# Mutating a minibinder against an adhesion receptor

An arginine stands on a loop at one end of the target site, a positive charge beside a stretch of β-sheet rich in small and hydrophobic residues. The target was adhesion G protein-coupled receptor E3-like from the carp family, Cyprinidae, possibly a single domain of it, and the binder was a 64-residue miniprotein. Every structure and every verdict on binding here came from computer prediction, with nothing measured.

Target sequence: MVGPQVTLEKISRLETRSSAMDIDLIGIAKNNNERSAAVAFMSYNTMENLLKPDFFYTPKDTIKTMMSTVISATLPKTTNTKLTKPVNFTLRHIREFDPSGSLFCVYWNISEWIVDGCSVLKNHTTSSYTVCSCDHLSTFALIMQTSRRQSEVQNISSEH

Starting binder: MSEEERERRLRRQLRVFKRKLRELRELGGISIEQARRELERIIALALANGIDPDVEFAVAIFNQ

Co-folded model of the target and the binder:
Amino acid sequence: MVGPQVTLEKISRLETRSSAMDIDLIGIAKNNNERSAAVAFMSYNTMENLLKPDFFYTPKDTIKTMMSTVISATLPKTTNTKLTKPVNFTLRHIREFDPSGSLFCVYWNISEWIVDGCSVLKNHTTSSYTVCSCDHLSTFALIMQTSRRQSEVQNISSEH
Amino acid sequence: MSEEERERRLRRQLRVFKRKLRELRELGGISIEQARRELERIIALALANGIDPDVEFAVAIFNQ
């Protein structure tokens, strides 16, 4: 769903080929003195090759896999940018889902991926897509964290 | 797709997006600079690395 959507009434759903966003524009407008709200939604189909999952820093040494394209959304300037309801993103998986792994909905902060304010809706997640719920608008992606498989191969040869 | 064709397509997409953002700005109090700067930065980064980001846009507005 691409093009001008100047008259959406209730829950606004914006779509690209591999992603969707659901946002409560009416609730946002009610919290602002302008009595209006707008959102811009952008999808970057190949940017996962530049904004790599390796920029998601965690304490343990794990394998990070980019599971979605990169998307971004911005709320046009208002006096109150606080969302009334979480924004939800449906992100199609671009790599094989590993049930033993952990999924993270992340946003880009200057030079790294950060998880703060986002969560996975597990009851809406399948092997084909994941629904992320975030309390703010930013540039987002889906990252899967798994145990280092090379250690398992090395452990087989090292008999531990 | 050649690098020239990729740049021409992205330049056209950017012009369309800028027009849509200008319309939003005329609603008053709406910041379009963050969205424009982010898109321009991402496009420049992709082009510098030989990647076509294939950017799609959608905009939604609610007016009282």
């Amino acid at each position: 769903m691409v093009g001008p959507q100047v008259t959406l009434e209730k829950i606004s759903r914006l779509e690209t080929r591999s992603s969707a966003m659901d946002i409560d524009l009416i609730g946002i407008a009610k919290n602002n003195n302008e009595r209006s709200a707008a959102v811009a939604f952008m999808s970057y189909n190949t940017m996962e090759n530049l904004l790599k999952p390796d920029f998601f820093y965690t304490p343990k040494d794990t394998i990070k896999t980019m599971m979605s394209t990169v998307i971004s959304a911005t709320l046009p300037k208002t006096t109150n940018t606080k969302l009334t309801k979480p924004v939800n993103f449906t992100l199609r998986h671009i790599r094989e889902f590993d049930p033993s792994g952990s999924l993270f909905c992340v946003y880009w902060n200057i030079s790294e991926w950060i998880v703060d304010g986002c969560s996975v809706l597990k009851n809406h997640t399948t092997s084909s897509y994941t629904v992320c719920s975030c309390d703010h608008l930013s540039t987002f992606a889906l990252i899967m964290q798994t145990s280092r498989r090379q250690s398992e191969v090395q452990n087989i040869s090292s008999e531990h | 797709m050649s690098e020239e064709e990729r740049e021409r397509r992205l330049r056209r997409q950017l012009r369309v997006f800028k027009r849509k953002l200008r319309e939003l700005r005329e609603l008053g109090g709406i910041s379009i600079e963050q969205a424009r700067r982010e898109l321009e930065r991402i496009i420049a980064l992709a082009l510098a690395n030989g990647i076509d980001p294939d950017v799609e846009f959608a905009v939604a507005i609610f007016n009282q």

The binder laid its C-terminal strand antiparallel to the target strand running from S36 to Y44, joined to it by backbone hydrogen bonds. Its two helices rested on one face of the target's sheet, while binder E56 and D54 formed salt bridges with the arginine, target R17.

Mutations always refer to the binder. Each trial was built on, and compared with, the best design up to that point, called the parent sequence.

## Trial 1: N49F/E56D/F57Y

Binder N49, on the second helix, touched target L50. On the strand, E56 paired with target R17 and F57 lay against target M42. The modelled interface deteriorated, and the variant had no dependable placement on the target. A tyrosine hydroxyl beside methionine or a bulky ring at position 49 may have fitted poorly, but the three mutations could not be judged separately.

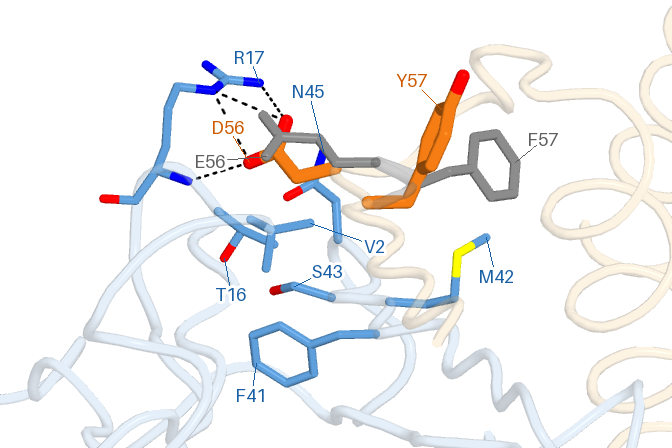
E56D and F57Y near target T16, R17, M42 and S43, with old side chains gray, new ones orange and target residues blue. Here and below, any dashes link polar atoms that lie close in one sampled model; a bond that most other predictions lack is treated as absent in the text.

## Trial 2: A35H/P53S/Q64Y

Binder A35, on the second helix, sat against target T74. Loop residue P53 touched target M47 and made a backbone hydrogen bond with target N45, while the terminal Q64 made one with target R35. These mutations caused the modelled interface to deteriorate, leaving the docking uncertain. Histidine may have crowded the threonine, and serine may have loosened the loop.

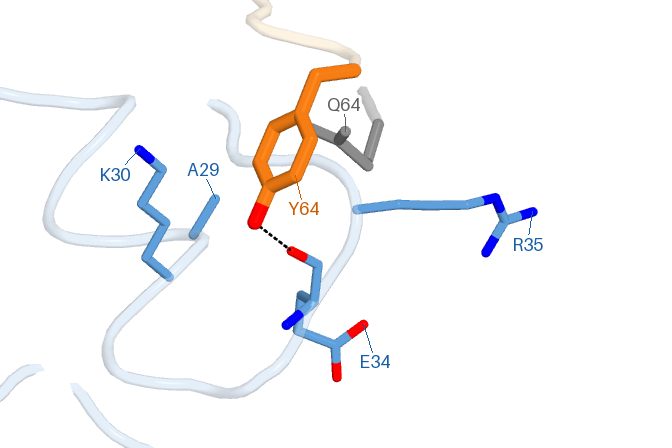
Q64Y beside target A29, K30, E34 and R35.

## Trial 3: K20V/I30W/S31E

Binder K20, on the first helix, only grazed target P4. In the loop between the helices, I30 contacted target A38 and P76, and S31 contacted target K77. The modelled interface was essentially unchanged, so the parent sequence stayed.

W30 spread across target S36, A37, A38 and K77. E31 merely brushed target P76 and K77, forming no salt bridge, and V20 hardly reached target V2. Position 30 apparently had room for a large ring, though the combination brought no net benefit.

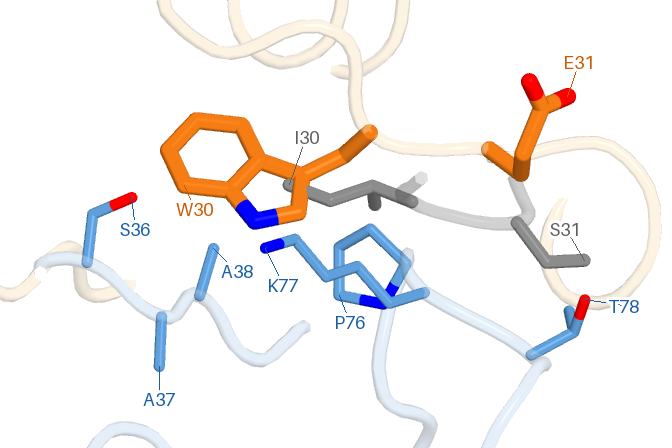
I30W and S31E among target S36, A37, A38, P76 and K77.

## Trial 4: I30A/A35L

Binder I30 covered target A38 and P76, and A35 met target T74. Shrinking the first while enlarging the second made the modelled interface deteriorate, and no reliable complex emerged. Alanine probably left the hydrophobic patch underfilled, and leucine may have needed more space than the threonine allowed.

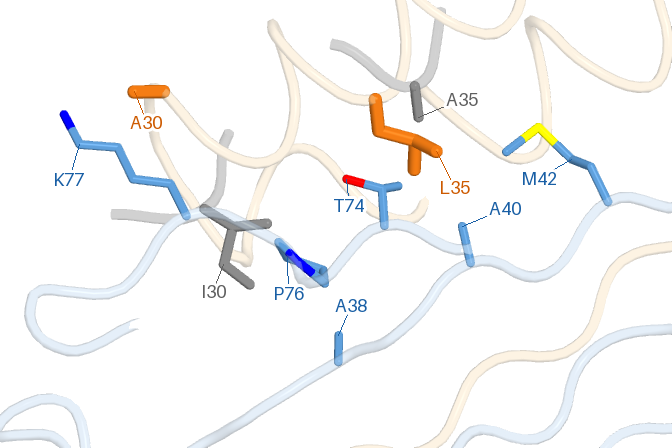
I30A and A35L, superimposed on the parent's pose, near target A38, T74 and P76.

## Trial 5: F17Y/P53Q/A60L

Binder F17 reached from the first helix to target A40 and M42. P53 lay on target M47, and strand residue A60 faced target L14 while bonding to the backbone of target V39. The modelled interface deteriorated, with no trustworthy binding mode. One plausible cause was leucine crowding target L14 and prying the paired strands apart, although the other mutations also brought polar groups to hydrophobic contacts.

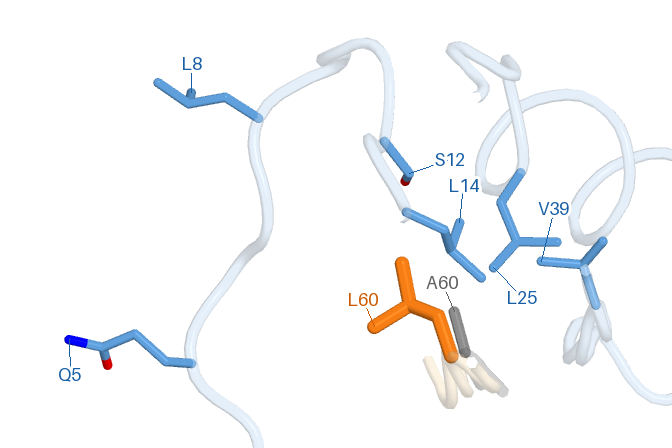
A60L near target L14, L25 and V39.

## Trial 6: E38D/L39K/D52P

On the second helix, binder E38 lightly touched target Y44, S72 and T139, and L39 skimmed target M42 and Y44. The backbone of loop residue D52 hydrogen-bonded to target T46. Here the modelled interface deteriorated, and the binder's position became unclear. Lysine put a charge near hydrophobic side chains, and proline restricted the loop backbone, so either could have been responsible.

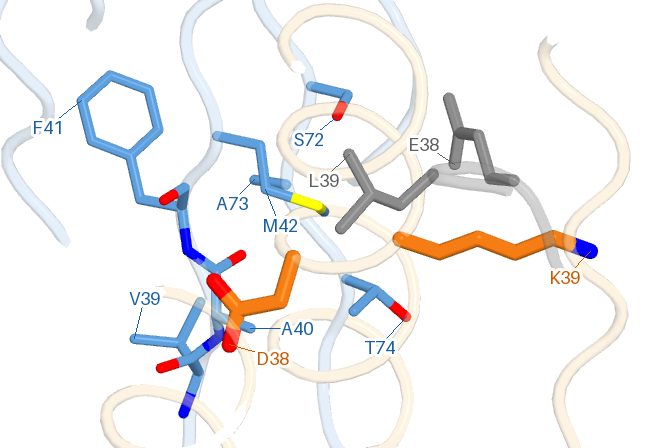
E38D and L39K, overlaid on the parent's pose, near target A40, M42, S72 and T74.

## Trial 7: I30S/A46N/E56P

Binder I30 rested on target A38 and P76, while helix residue A46 scarcely met target M47. E56 held target R17 and paired with the backbone of target S43. The result was a deterioration of the modelled interface, without a credible docked structure. Proline has neither a charge for the arginine nor an amide hydrogen for strand pairing, making it a likely contributor. Serine also removed hydrophobic bulk from position 30.

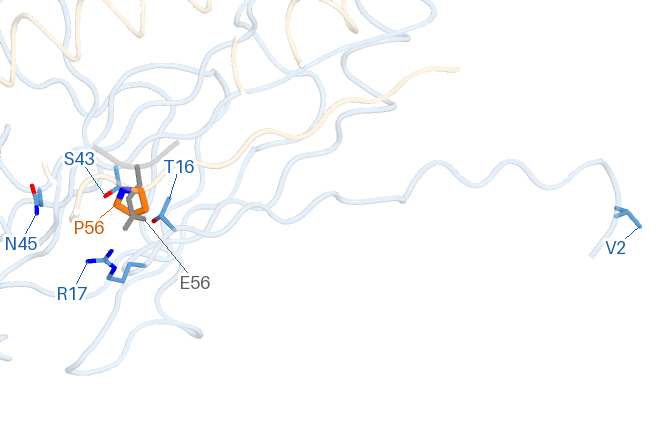
E56P beside target T16, R17 and S43.

## Trial 8: E38Y/D52S/Q64Y

Binder E38 lay at the fringe of target Y44, S72 and T139. D52 and Q64 used their backbones to bond with target T46 and R35, respectively. The modelled interface deteriorated and the arrangement of the chains was left in doubt. The old contacts offered no clear explanation, though Q64Y had also been present in the deterioration of trial 2.

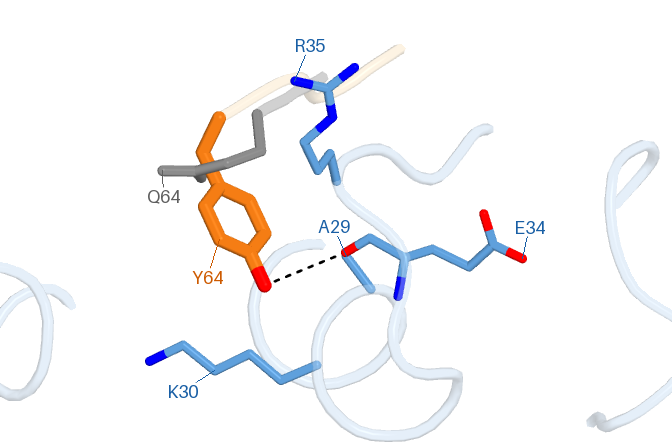
Q64Y with target A29, K30, E34 and R35 around it.

## Trial 9: P53T/E56D

Binder P53 sat on target M47 and bonded to the backbone of target N45. E56 lay along target T16 and R17, forming a salt bridge with the latter. With this pair the modelled interface improved, and the variant became the parent sequence.

T53 kept the contact with target M47 and used its hydroxyl to bond to the backbone of target N45, although binder D54 lost its hydrogen bonds to that residue. D56 preserved all the glutamate's interactions. Threonine offers a methyl group as well as a hydroxyl, which may suit this mixed surface, and the shorter acid may hold the arginine with less flexibility. Neither mutation was tested alone, but E56D now seemed an unlikely sole cause of the outcome in trial 1.

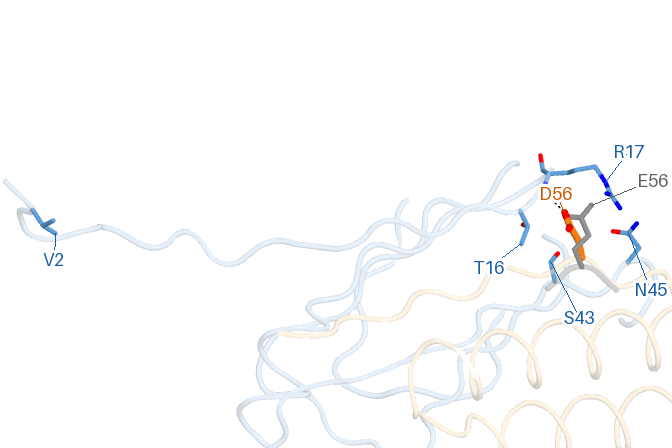
E56D near target T16, R17, S43 and N45.

## Trial 10: V55Q/F57D

Binder V55 and F57, on the same face of the strand, lay against target Y44 and M42, respectively. The modelled interface deteriorated sharply, and no convincing complex remained. Polar side chains there would probably have to shed water without finding good partners. Aspartate is also a poor strand former.

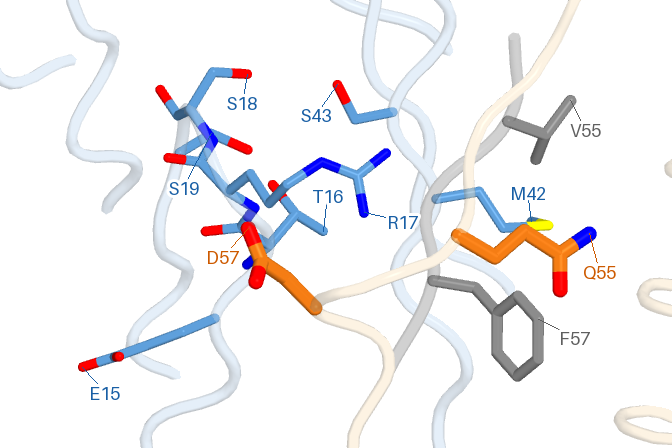
V55Q and F57D, placed on the parent's pose, near target T16, R17, M42 and S43.

## Trial 11: V55D/A60R/I61E

Along the strand, binder V55 contacted target Y44, A60 contacted target L14, and I61 lightly brushed target L25, A37 and A38. A large deterioration of the modelled interface followed, with the binder no longer reliably placed. Each mutation introduced a charge into mostly nonpolar surroundings, which probably destabilized the strand pairing.

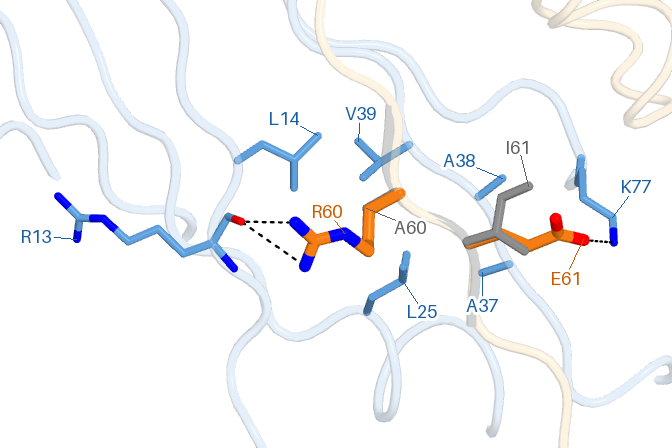
A60R and I61E near target L14, L25, A37, A38 and V39.

## Trial 12: A58L/A60R/F62E

Binder A58 and A60 both faced target L14, their backbones pairing with target F41 and V39. Further along the strand, F62 nestled against target L25, I26 and A29. The modelled interface deteriorated greatly and the docking became unreliable. Two long side chains may not have fitted where the alanines met the leucine. The part played by F62E could not be separated from theirs.

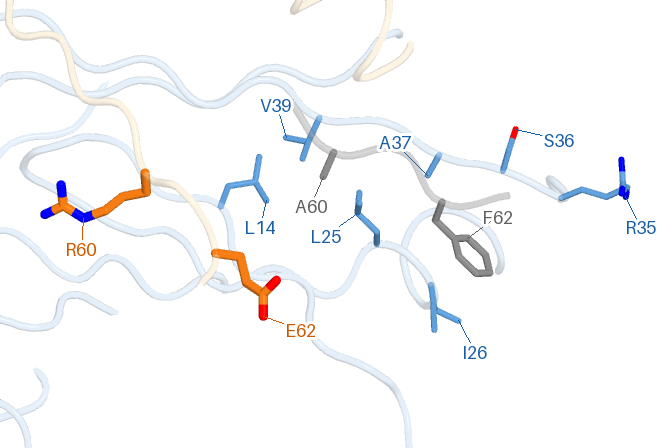
A60R and F62E, laid over the parent's pose, near target L14, L25, I26 and V39.

## Trial 13: A58F/I61Y

Binder A58 sat against target L14, and I61 made only glancing contact with target L25, A37 and A38. Introducing two aromatic rings made the modelled interface deteriorate severely, with no well-defined complex. Phenylalanine suits a leucine neighbour chemically, so size was the more likely problem at position 58, though the tyrosine may have contributed.

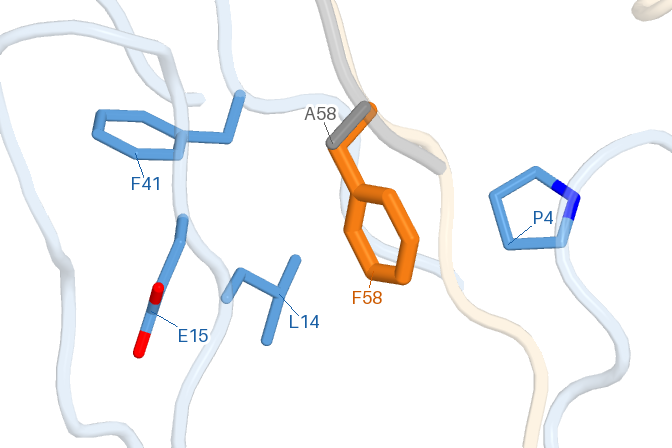
A58F beside target L14, E15 and F41.

## Trial 14: Q34Y/L45I/F57S

On the second helix, binder Q34 skirted target T74, L75, P76 and T78, and L45 touched target L50. Strand residue F57 covered target M42. The modelled interface deteriorated steeply, leaving no firm prediction of how the chains met. Serine would leave the methionine largely uncovered. Together with the tyrosine and aspartate variants, this suggested a preference for a wholly nonpolar side chain at position 57.

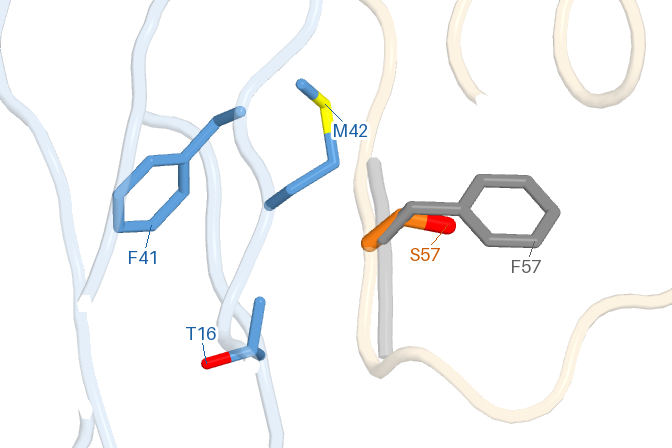
F57S near target T16, F41 and M42.

## Trial 15: D56N/A60F

Binder D56 made a salt bridge with target R17, and A60 tucked against target L14. Under these mutations the modelled interface deteriorated markedly, and a dependable pose was lost. Asparagine keeps the shape of aspartate but lacks its charge, while phenylalanine adds considerable bulk beside the paired backbones. Either could account for the result.

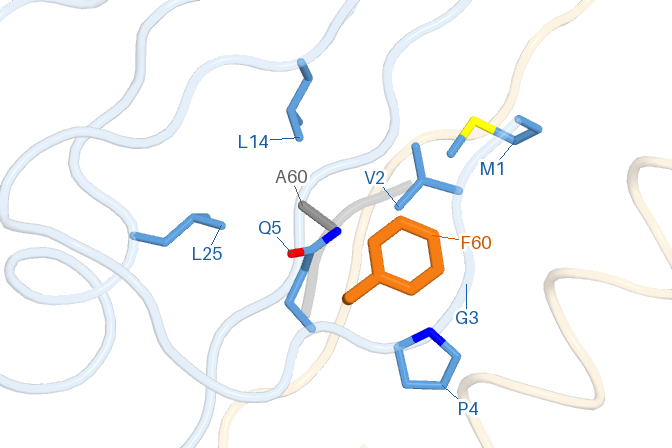
A60F near target P4, Q5, L14 and L25.

## Trial 16: I32V/N49Y/A58V

Binder loop residue I32 contacted target A38, N49 just reached target L50, and A58 faced target L14. The modelled interface suffered a large deterioration, and the binding mode was unresolved. Valine normally favours strands, but like leucine and phenylalanine it may have been too big for position 58. Trimming I32 or adding a ring at position 49 could also have mattered.

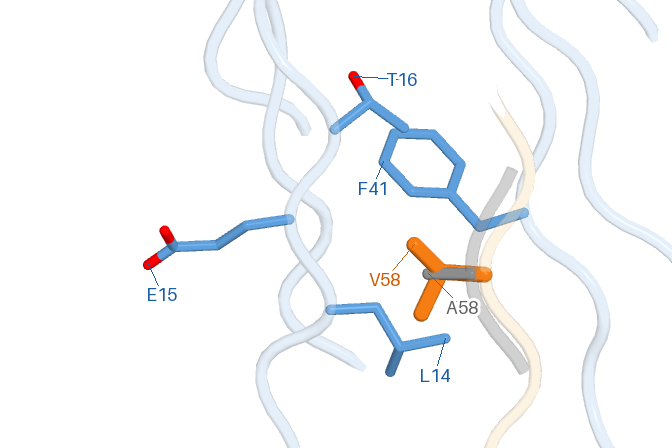
A58V among target L14, E15, T16 and F41.

## Trial 17: G28A/F62E/Q64A

Binder G28, at the end of the first helix, had no lasting contact with the target. F62 lay against target L25, I26 and A29, and Q64 touched target R35 and paired with its backbone. The modelled interface improved greatly, and this variant became the parent sequence.

E62 hydrogen-bonded to target S12 while still contacting target L25 and I26. A64 kept its interactions with target R35 and also settled against target A29 and K30. Elsewhere, binder I32 gained contacts with target V39 and T74, and F17 with target A40.

Glutamate probably suited position 62 because its aliphatic stem could lie on the hydrophobic residues while its tip reached the serine. The small alanine may have let the terminus sit closer to the target helix. A28 remained clear of the target, so any effect was presumably on the binder's own fold. The credit belonged to the set, but F62E being compatible with a good model pointed to A58L and A60R as the likelier trouble in trial 12.

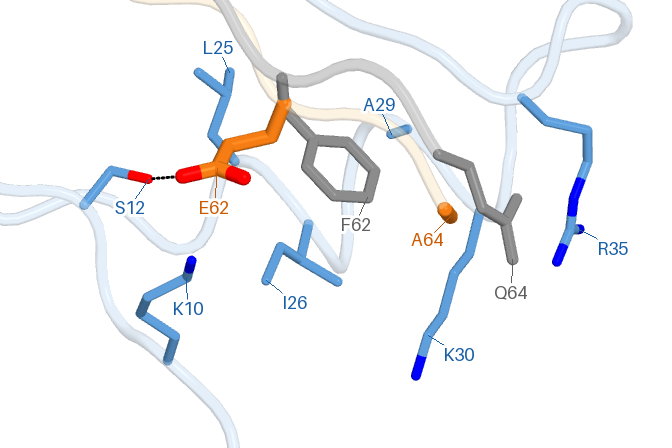
F62E and Q64A near target S12, L25, I26, A29, K30 and R35.

## Trial 18: F17M/I51L/A60S

Binder F17 rested on target A40 and M42, loop residue I51 on target N49, and A60 on target L14. The modelled interface deteriorated substantially.

M17 made no consistent target contact, L51 shifted to target M47, and S60 kept the alanine's interactions. Binder I32 lost its contacts with target V39 and T74, and A35 also came away from T74. Losing the phenyl ring may have unseated the helical side of the binder, although the other mutations could not be cleared.

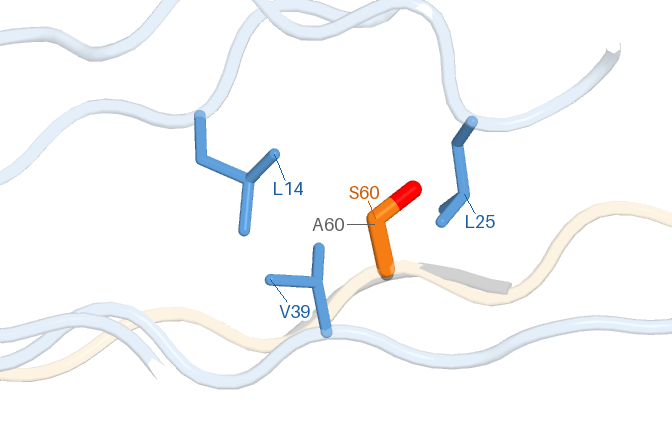
A60S beside target L14, L25 and V39.

## Trial 19: I61E/N63V

Both binder strand residues touched the target only faintly, I61 at L25, A37 and A38, and N63 at R35 and S36. The modelled interface deteriorated drastically, with no reliable docking. Such light contacts explained little. Isoleucine may have supported the strand or the binder's own core, which would also fit the earlier variants with glutamate or tyrosine there.

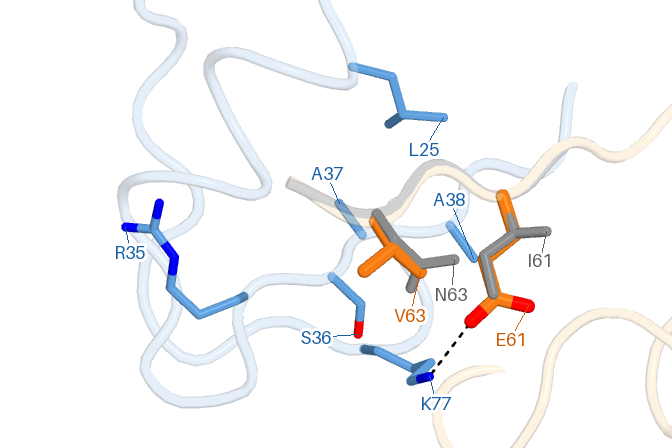
I61E and N63V near target L25, R35, S36, A37 and A38.

## The resulting design

The best design came from trial 17 and carried G28A/P53T/E56D/F62E/Q64A. Its modelled interface was greatly improved over the start and was predicted with confidence.

Final binder: MSEEERERRLRRQLRVFKRKLRELRELAGISIEQARRELERIIALALANGIDTDVDFAVAIENA

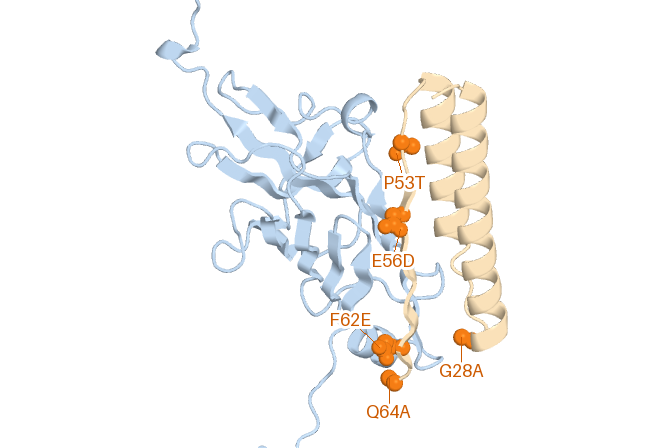
The whole final complex, with the target pale blue, the binder pale orange and side chains that differ from the start as orange spheres.

## What the predictions favored

Because mutations always came in groups, the preferences at single positions remained inferences. The predictions favored a binder strand whose positions 56, 58, 60, 62 and 64 paired with the backbone of target S43, F41, V39, A37 and R35. Along that row they favored an acid at 56, joined by binder D54, to meet target R17, and alanines at 58 and 60 against target L14. Glutamate at 62 reached target S12, and alanine at 64 fitted beside target A29 and K30.

On the other face, the predictions favored hydrophobic cover: binder V55 on target Y44, F57 and F17 on target M42, and V59 on target A40, with isoleucine retained at 61. Binder I30 and I32 covered target A38 and P76, and the small A35 met target T74. In the loop before the strand, binder T53 served both the backbone of target N45 and the side chain of target M47.

The modelled interface deteriorated in variants with larger residues at binder 35, 58 or 60, polar or charged groups at 55, 57 or 61, a small residue at 30, no acid at 56, or a replacement for F17. These were the changes the predictions advised against.